# Tuning a nanobody against the edge of a cupin domain

The surface this nanobody covers is the N-terminal strand of a cupin domain-containing protein from Oscillospiraceae, together with neighboring loops and a second strand. It offers exposed backbone, nonpolar side chains and a polar patch. All structures and binding effects here come from computation, and none has been measured.

Target: MTLMCIPVGGDIGVEIHPDTDQCIRVEAGRAIVRMGACKDKLEHCHQLAAGDTVFVPCGTWHNICNVGSSPLKLSSIYVPPHHPRGTIHRTKAEAERAEH

Starting nanobody: DVQLVESGGGLVQPGGSLRLSCAASGRTSLTYIMGWFRQAPGKEREFVVAINRAGVTGDAVSLEGRFTISRDNAKNTVYLQINSLRPEDTAVYYCASRSRHSTLDVDTPGGYDYWGQGTLVTVSS

Numbering is sequential along each chain, and replacements are always in the nanobody. At the start, its CDR2 and adjoining framework pair backbone to backbone with the target's Met1, Leu3 and Cys5, while CDR3 reaches the target's Met4, Ile12, Glu15 and His17. Each new design is built on and compared with the working design, the best so far.

## 1. What do L104P and D107E do in CDR3?

Prediction: Affinity is far lower, and no reliable complex emerges. Leu104 packs against the target's Met4, Ile12 and Gln22 and makes a backbone hydrogen bond to Tyr78, while Asp107 bonds to the target's Thr2. Proline may distort this stretch, and the longer glutamate may overshoot. The starting nanobody remains the working design.

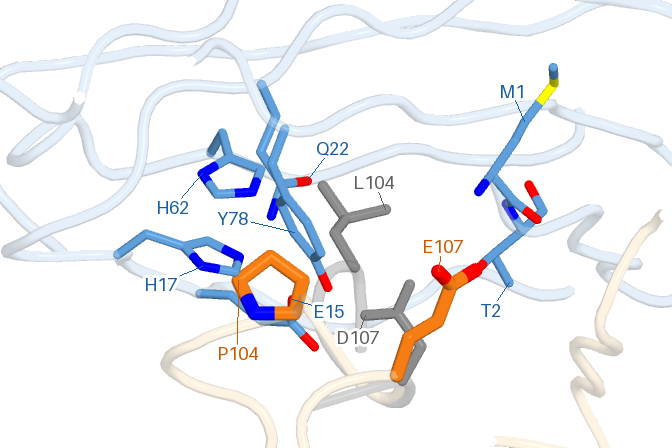
L104P and D107E overlaid on the earlier pose near target Thr2, Gln22 and Tyr78, with old side chains gray, new ones orange and target residues blue. Only one of the repeated predictions is pictured each time, with dashes for its possible hydrogen bonds; the text counts only contacts that most of the models share.

## 2. How do R100L and S102G fare?

Prediction: This design binds far more weakly, has no dependable pose and is dropped. In CDR3, Arg100 only grazes the target's Gly13, but Ser102 hydrogen-bonds to its Glu15 and His17. Glycine removes that hydroxyl and may loosen the loop, though either replacement could be responsible.

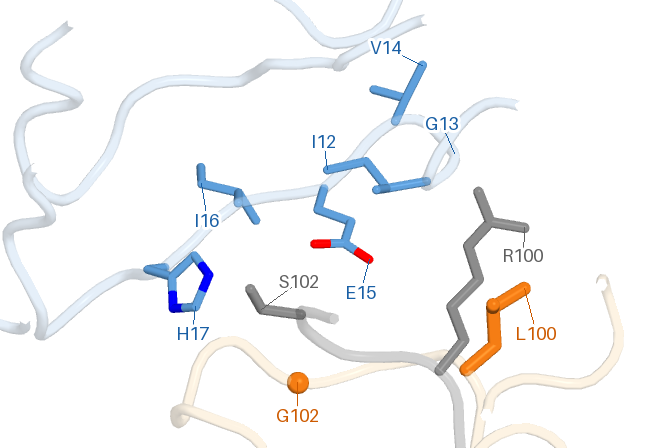
R100L and S102G overlaid on the earlier pose near target Gly13, Glu15 and His17.

## 3. What happens with G55A and T57Y in CDR2?

Prediction: The pair diminishes binding, leaves the pose uncertain and is not kept. Gly55 brushes the target's Cys5 and Pro7, and Thr57 pairs with the Cys5 backbone. Added bulk may disturb the close approach that strand pairing needs.

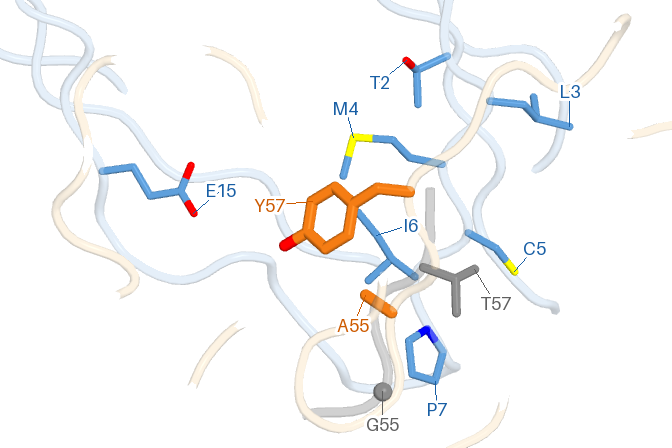
G55A and T57Y overlaid on the earlier pose near target Cys5, Ile6 and Pro7.

## 4. What follows from D59P and S102N?

Prediction: The result is strongly unfavorable, with no trustworthy placement, so nothing carries forward. Asp59 in CDR2 pairs with the backbone of the target's Leu3. Proline lacks an amide hydrogen and fits strands poorly, making it a plausible cause. Asn102 may also miss the serine's bonds to target Glu15 and His17.

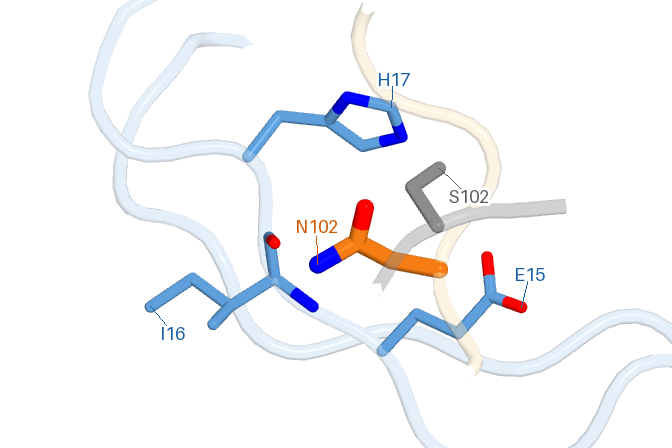
S102N overlaid on the earlier pose near target Glu15 and His17.

## 5. How does CDR3 take R100T, S102D, T103H and L104P?

Prediction: Binding is greatly diminished, the complex is unresolved, and the design is discarded. Thr103 packs on the target's Met4 and, like Ser102, hydrogen-bonds to its Glu15. All this changes along with Leu104's packing. L104P recurs from design 1, which casts suspicion on proline without isolating it.

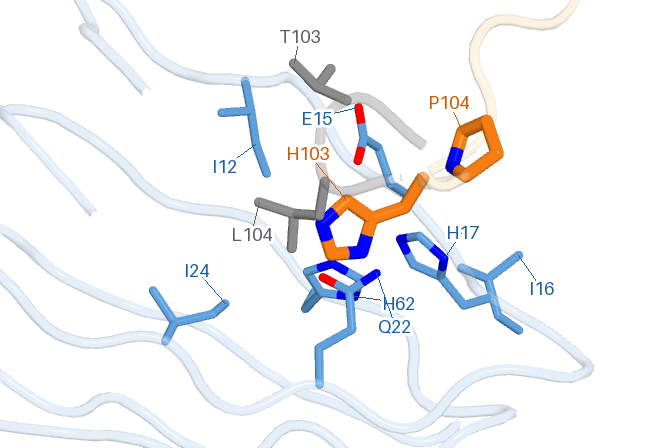
L104P and T103H overlaid on the earlier pose near target Ile12, Glu15 and Gln22.

## 6. What about A54D, S102D, D107V and T108V?

Prediction: Affinity is lower and the pose is in doubt, so the set is rejected. Ala54 lightly touches the target's Pro7, and Thr108 has no steady contact. Valine cannot reproduce Asp107's side-chain hydrogen bond to target Thr2, and Asp102 alters the polar pairing at target Glu15. Their separate effects are unknown.

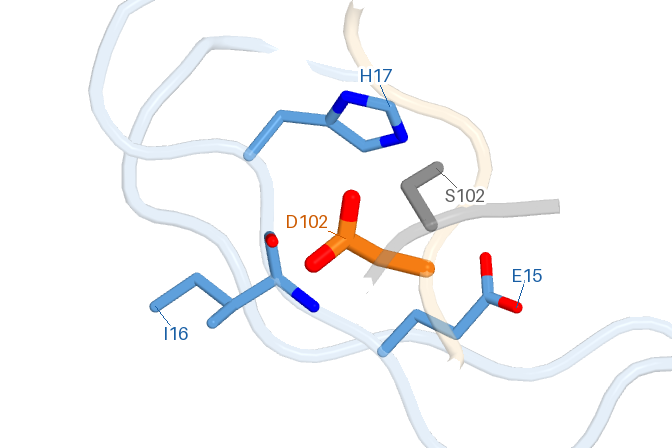
S102D overlaid on the earlier pose near target Glu15 and His17.

## 7. What do Y32H and G58H do?

Prediction: This nanobody binds far more tightly and becomes the working design. In CDR2, Gly58 only skims the target's Thr2, Leu3 and Met4, whereas His58 packs on Met4. The nanobody's Val56 also gains Met4, its Phe47 gains Thr2 and its Thr103 now packs on Glu15, although Leu104 loses its backbone bond to Tyr78.

A ring beside the flexible methionine plausibly fills empty space. Position 32 in CDR1 has no steady contact before or after, but an indirect contribution is possible.

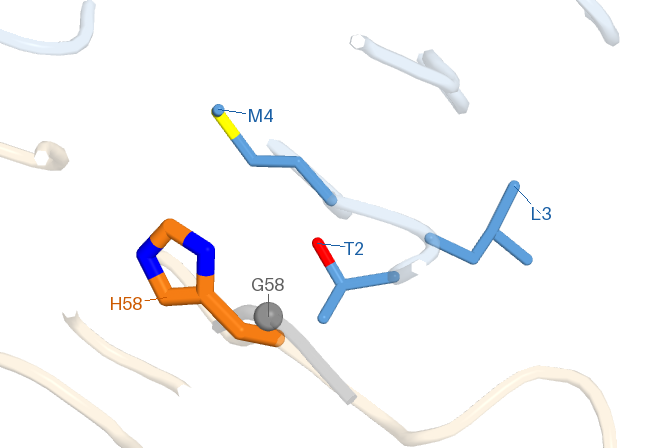
G58H beside target Thr2, Leu3 and Met4.

## 8. What comes of L30I and P109V?

Prediction: The pair is highly unfavorable, yields no credible pose and is set aside. Neither Leu30 in CDR1 nor Pro109 in CDR3 steadily touches the target, so contacts do not explain this. The proline may help hold CDR3 in shape.

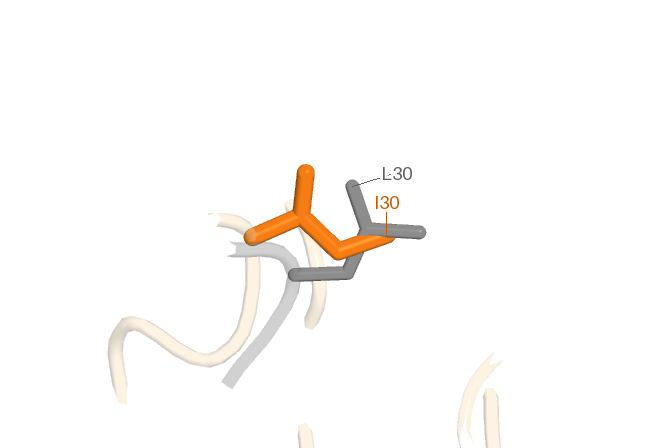
L30I overlaid on the earlier pose, with no target residue close enough to draw.

## 9. How do L30I, S102D, T103H and G111S combine?

Prediction: They boost binding, and all four enter the working design. His103 keeps threonine's packing on the target's Met4 and Glu15 and its backbone bond to Glu15. It gives up side-chain bonds to Glu15 and Tyr78, but packs on target Ile12 and hydrogen-bonds to that residue's backbone. Imidazole can offer both a flat face and a polar edge, which may suit this site.

Ser102, by now only grazing target Glu15 and His17, gives way to an aspartate that packs on Glu15 despite their like charges. Leu104 gains packing on target His17, while positions 30 and 111 still make no steady contact. No single replacement can take the credit.

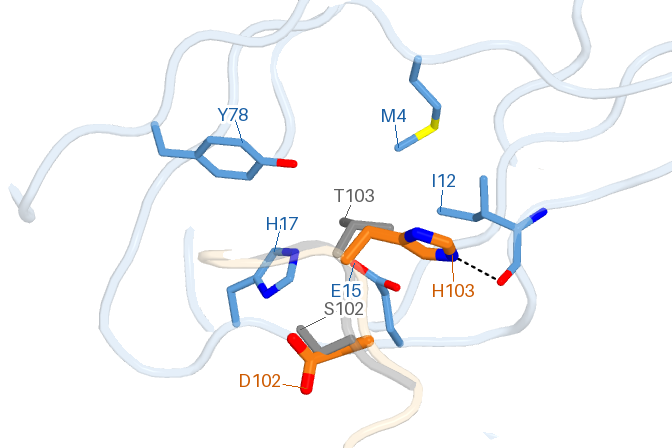
T103H and S102D near target Met4, Ile12, Glu15 and His17.

## 10. What is the effect of A54G, T57V, D59H and H103S?

Prediction: Affinity is lower, so the working design stands. Val57 and His59 preserve backbone pairing with the target, and Gly54 still brushes its Pro7. Ser103 hydrogen-bonds to target Glu15 and Tyr78 but loses the histidine's packing and its bond to Ile12. The nanobody also loses Phe47's and Leu104's packing on Thr2 and His17, respectively, and Val61's backbone bond to Met1. The new polar bonds apparently cannot compensate.

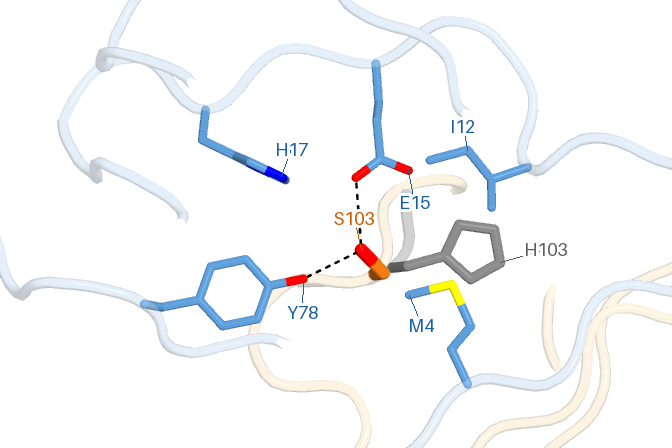
H103S near target Met4, Ile12, Glu15 and Tyr78.

## 11. What do G55I, D59P, H103Q and L104F bring?

Prediction: Binding is much weaker, no convincing complex forms, and the design is dropped. Proline again enters the pairing with target Leu3, and glutamine removes the ring at 103. Ile55 may crowd target Cys5 and Pro7, while phenylalanine may not fit where Leu104 now packs on target His17, Thr20 and Tyr78.

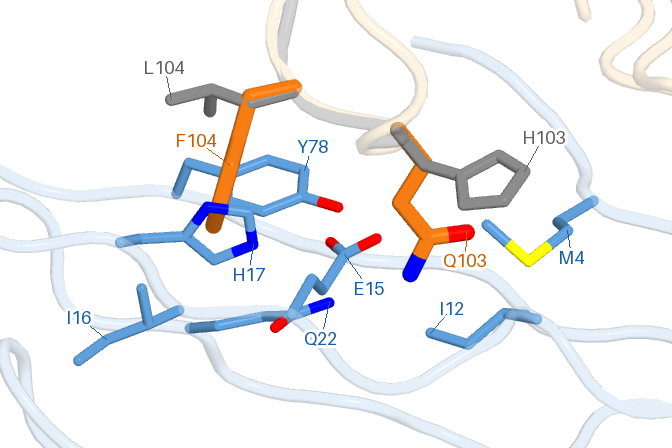
H103Q and L104F overlaid on the earlier pose near target Ile12, Glu15, His17 and Tyr78.

## 12. How do A54K, V56I, D59S and H103Y perform?

Prediction: They sharply diminish binding and are not kept. Lys54 gains a salt bridge and a hydrogen bond with the target's Asp11, Ile56 extends its packing to target Ile12, and Ser59 retains strand pairing. Tyr103 keeps the contacts with target Met4 and Ile12, but both it and Asp102 lose Glu15. That loss may outweigh the gains.

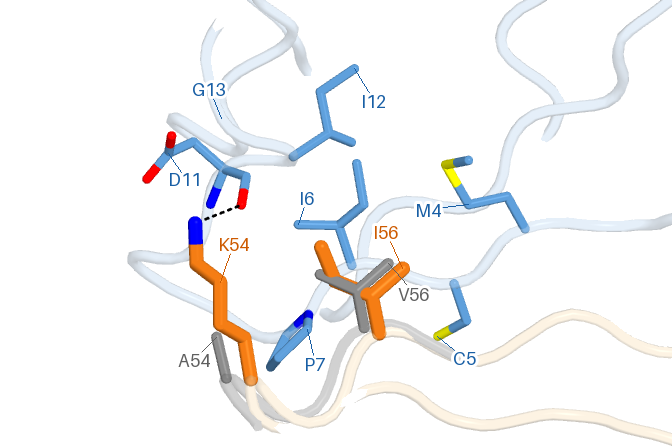
V56I and A54K near target Met4, Ile6, Asp11 and Ile12.

## 13. What happens with V56Y, T57L, H58F and H103Y?

Prediction: Affinity is much lower and the placement unreliable, leaving the working design unchanged. Val56, His58 and His103 all pack on the target's Met4, and Thr57 pairs with its Cys5. Larger rings converging on one methionine may overcrowd it.

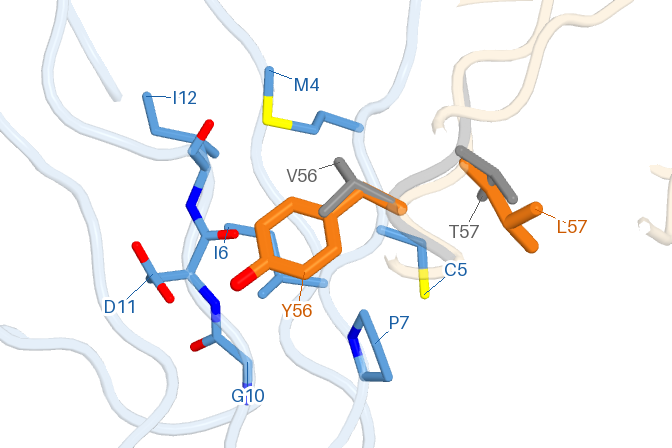
V56Y and T57L overlaid on the earlier pose near target Met4, Cys5 and Ile6.

## 14. What results from G55D, T57V, D59F and H103R?

Prediction: The combination is very unfavorable and is discarded. Asp55 still only brushes the target, Val57 and Phe59 keep their backbone bonds, and Phe59 adds packing on target Leu3. Arg103 forms a salt bridge with target Glu15 and still packs on Ile12, but loses Met4 and the histidine's hydrogen bonds. Val61's bond to target Met1 and Asp102's packing on Glu15 also disappear. Matching charge seems insufficient here.

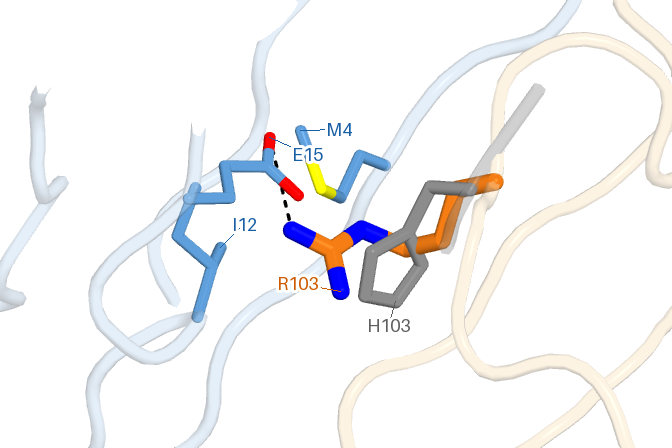
H103R near target Met4, Ile12 and Glu15, with the old binder overlaid on the new pose.

## 15. What do A54N, H58N, H101P and D102S change?

Prediction: This design binds more weakly and is not adopted. Asn58 keeps packing on the target's Met4 and adds a hydrogen bond to Thr2, Val61 gains target Leu3, and Asn54 still grazes target Pro7. In CDR3, Pro101 and Ser102 only skim target Glu15, and His103 loses its bond to the Ile12 backbone. A shifted loop may account for the decline.

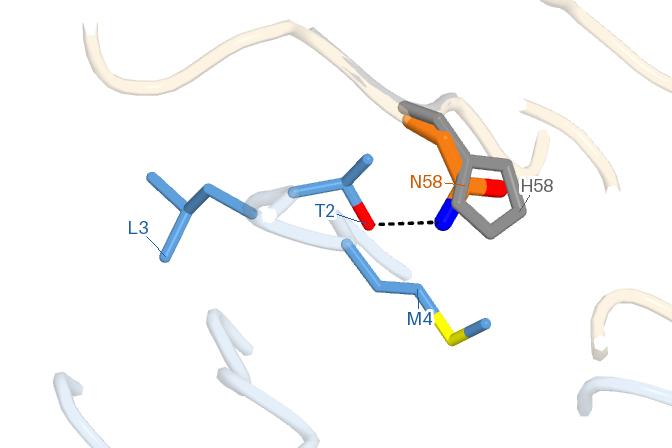
H58N beside target Thr2, Leu3 and Met4.

## 16. How do V56I and D102S fare?

Prediction: Affinity is far lower, with no settled pose, and neither replacement is kept. Val56 packs on the target's Met4 and Ile6, and Asp102 on its Glu15. Isoleucine may crowd the site and serine may weaken CDR3's hold, but each has appeared in a well-defined complex, so contacts do not fully explain the result.

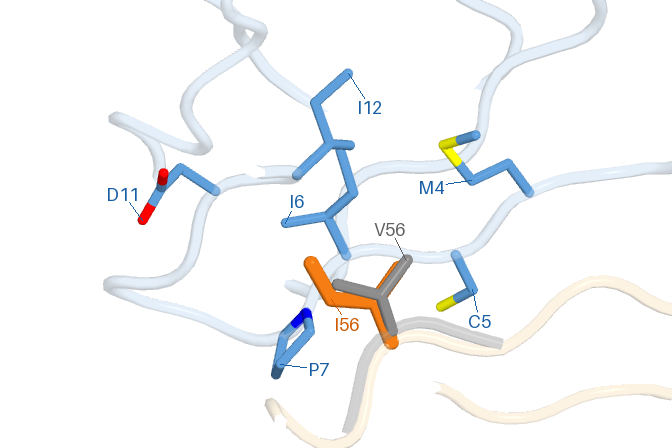
V56I overlaid on the earlier pose near target Met4, Ile6 and Ile12.

## What does this target want from a binder?

Design 9 is the best overall, carrying L30I, Y32H, G58H, S102D, T103H and G111S. It is predicted to bind far more tightly than the start, with a confidently modelled interface.

Final nanobody: DVQLVESGGGLVQPGGSLRLSCAASGRTSITHIMGWFRQAPGKEREFVVAINRAGVTHDAVSLEGRFTISRDNAKNTVYLQINSLRPEDTAVYYCASRSRHDHLDVDTPGSYDYWGQGTLVTVSS

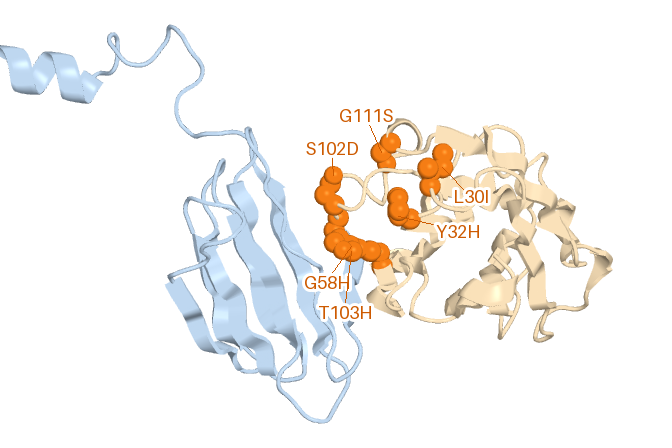
The final complex, with target pale blue, nanobody pale orange and side chains that differ from the start as orange spheres.

The predictions favor unbroken backbone pairing from nanobody positions 57, 59 and 61 to the target's Cys5, Leu3 and Met1. Around target Met4, they favor moderate bulk: a compact nonpolar Val56, with histidine rings at 58 and 103. His103 also reaches target Ile12 and Glu15, with Asp102 alongside Glu15. The aliphatic Leu104 covers target His17, Thr20 and Tyr78, while Phe47, Val61 and Asp107 pack around target Thr2.

They disfavor designs with proline at 59 or 104, larger side chains at 55 or 56, or weakened contact with target Glu15, even when a salt bridge appears elsewhere. Because replacements always come in groups, these preferences are inferences from combinations.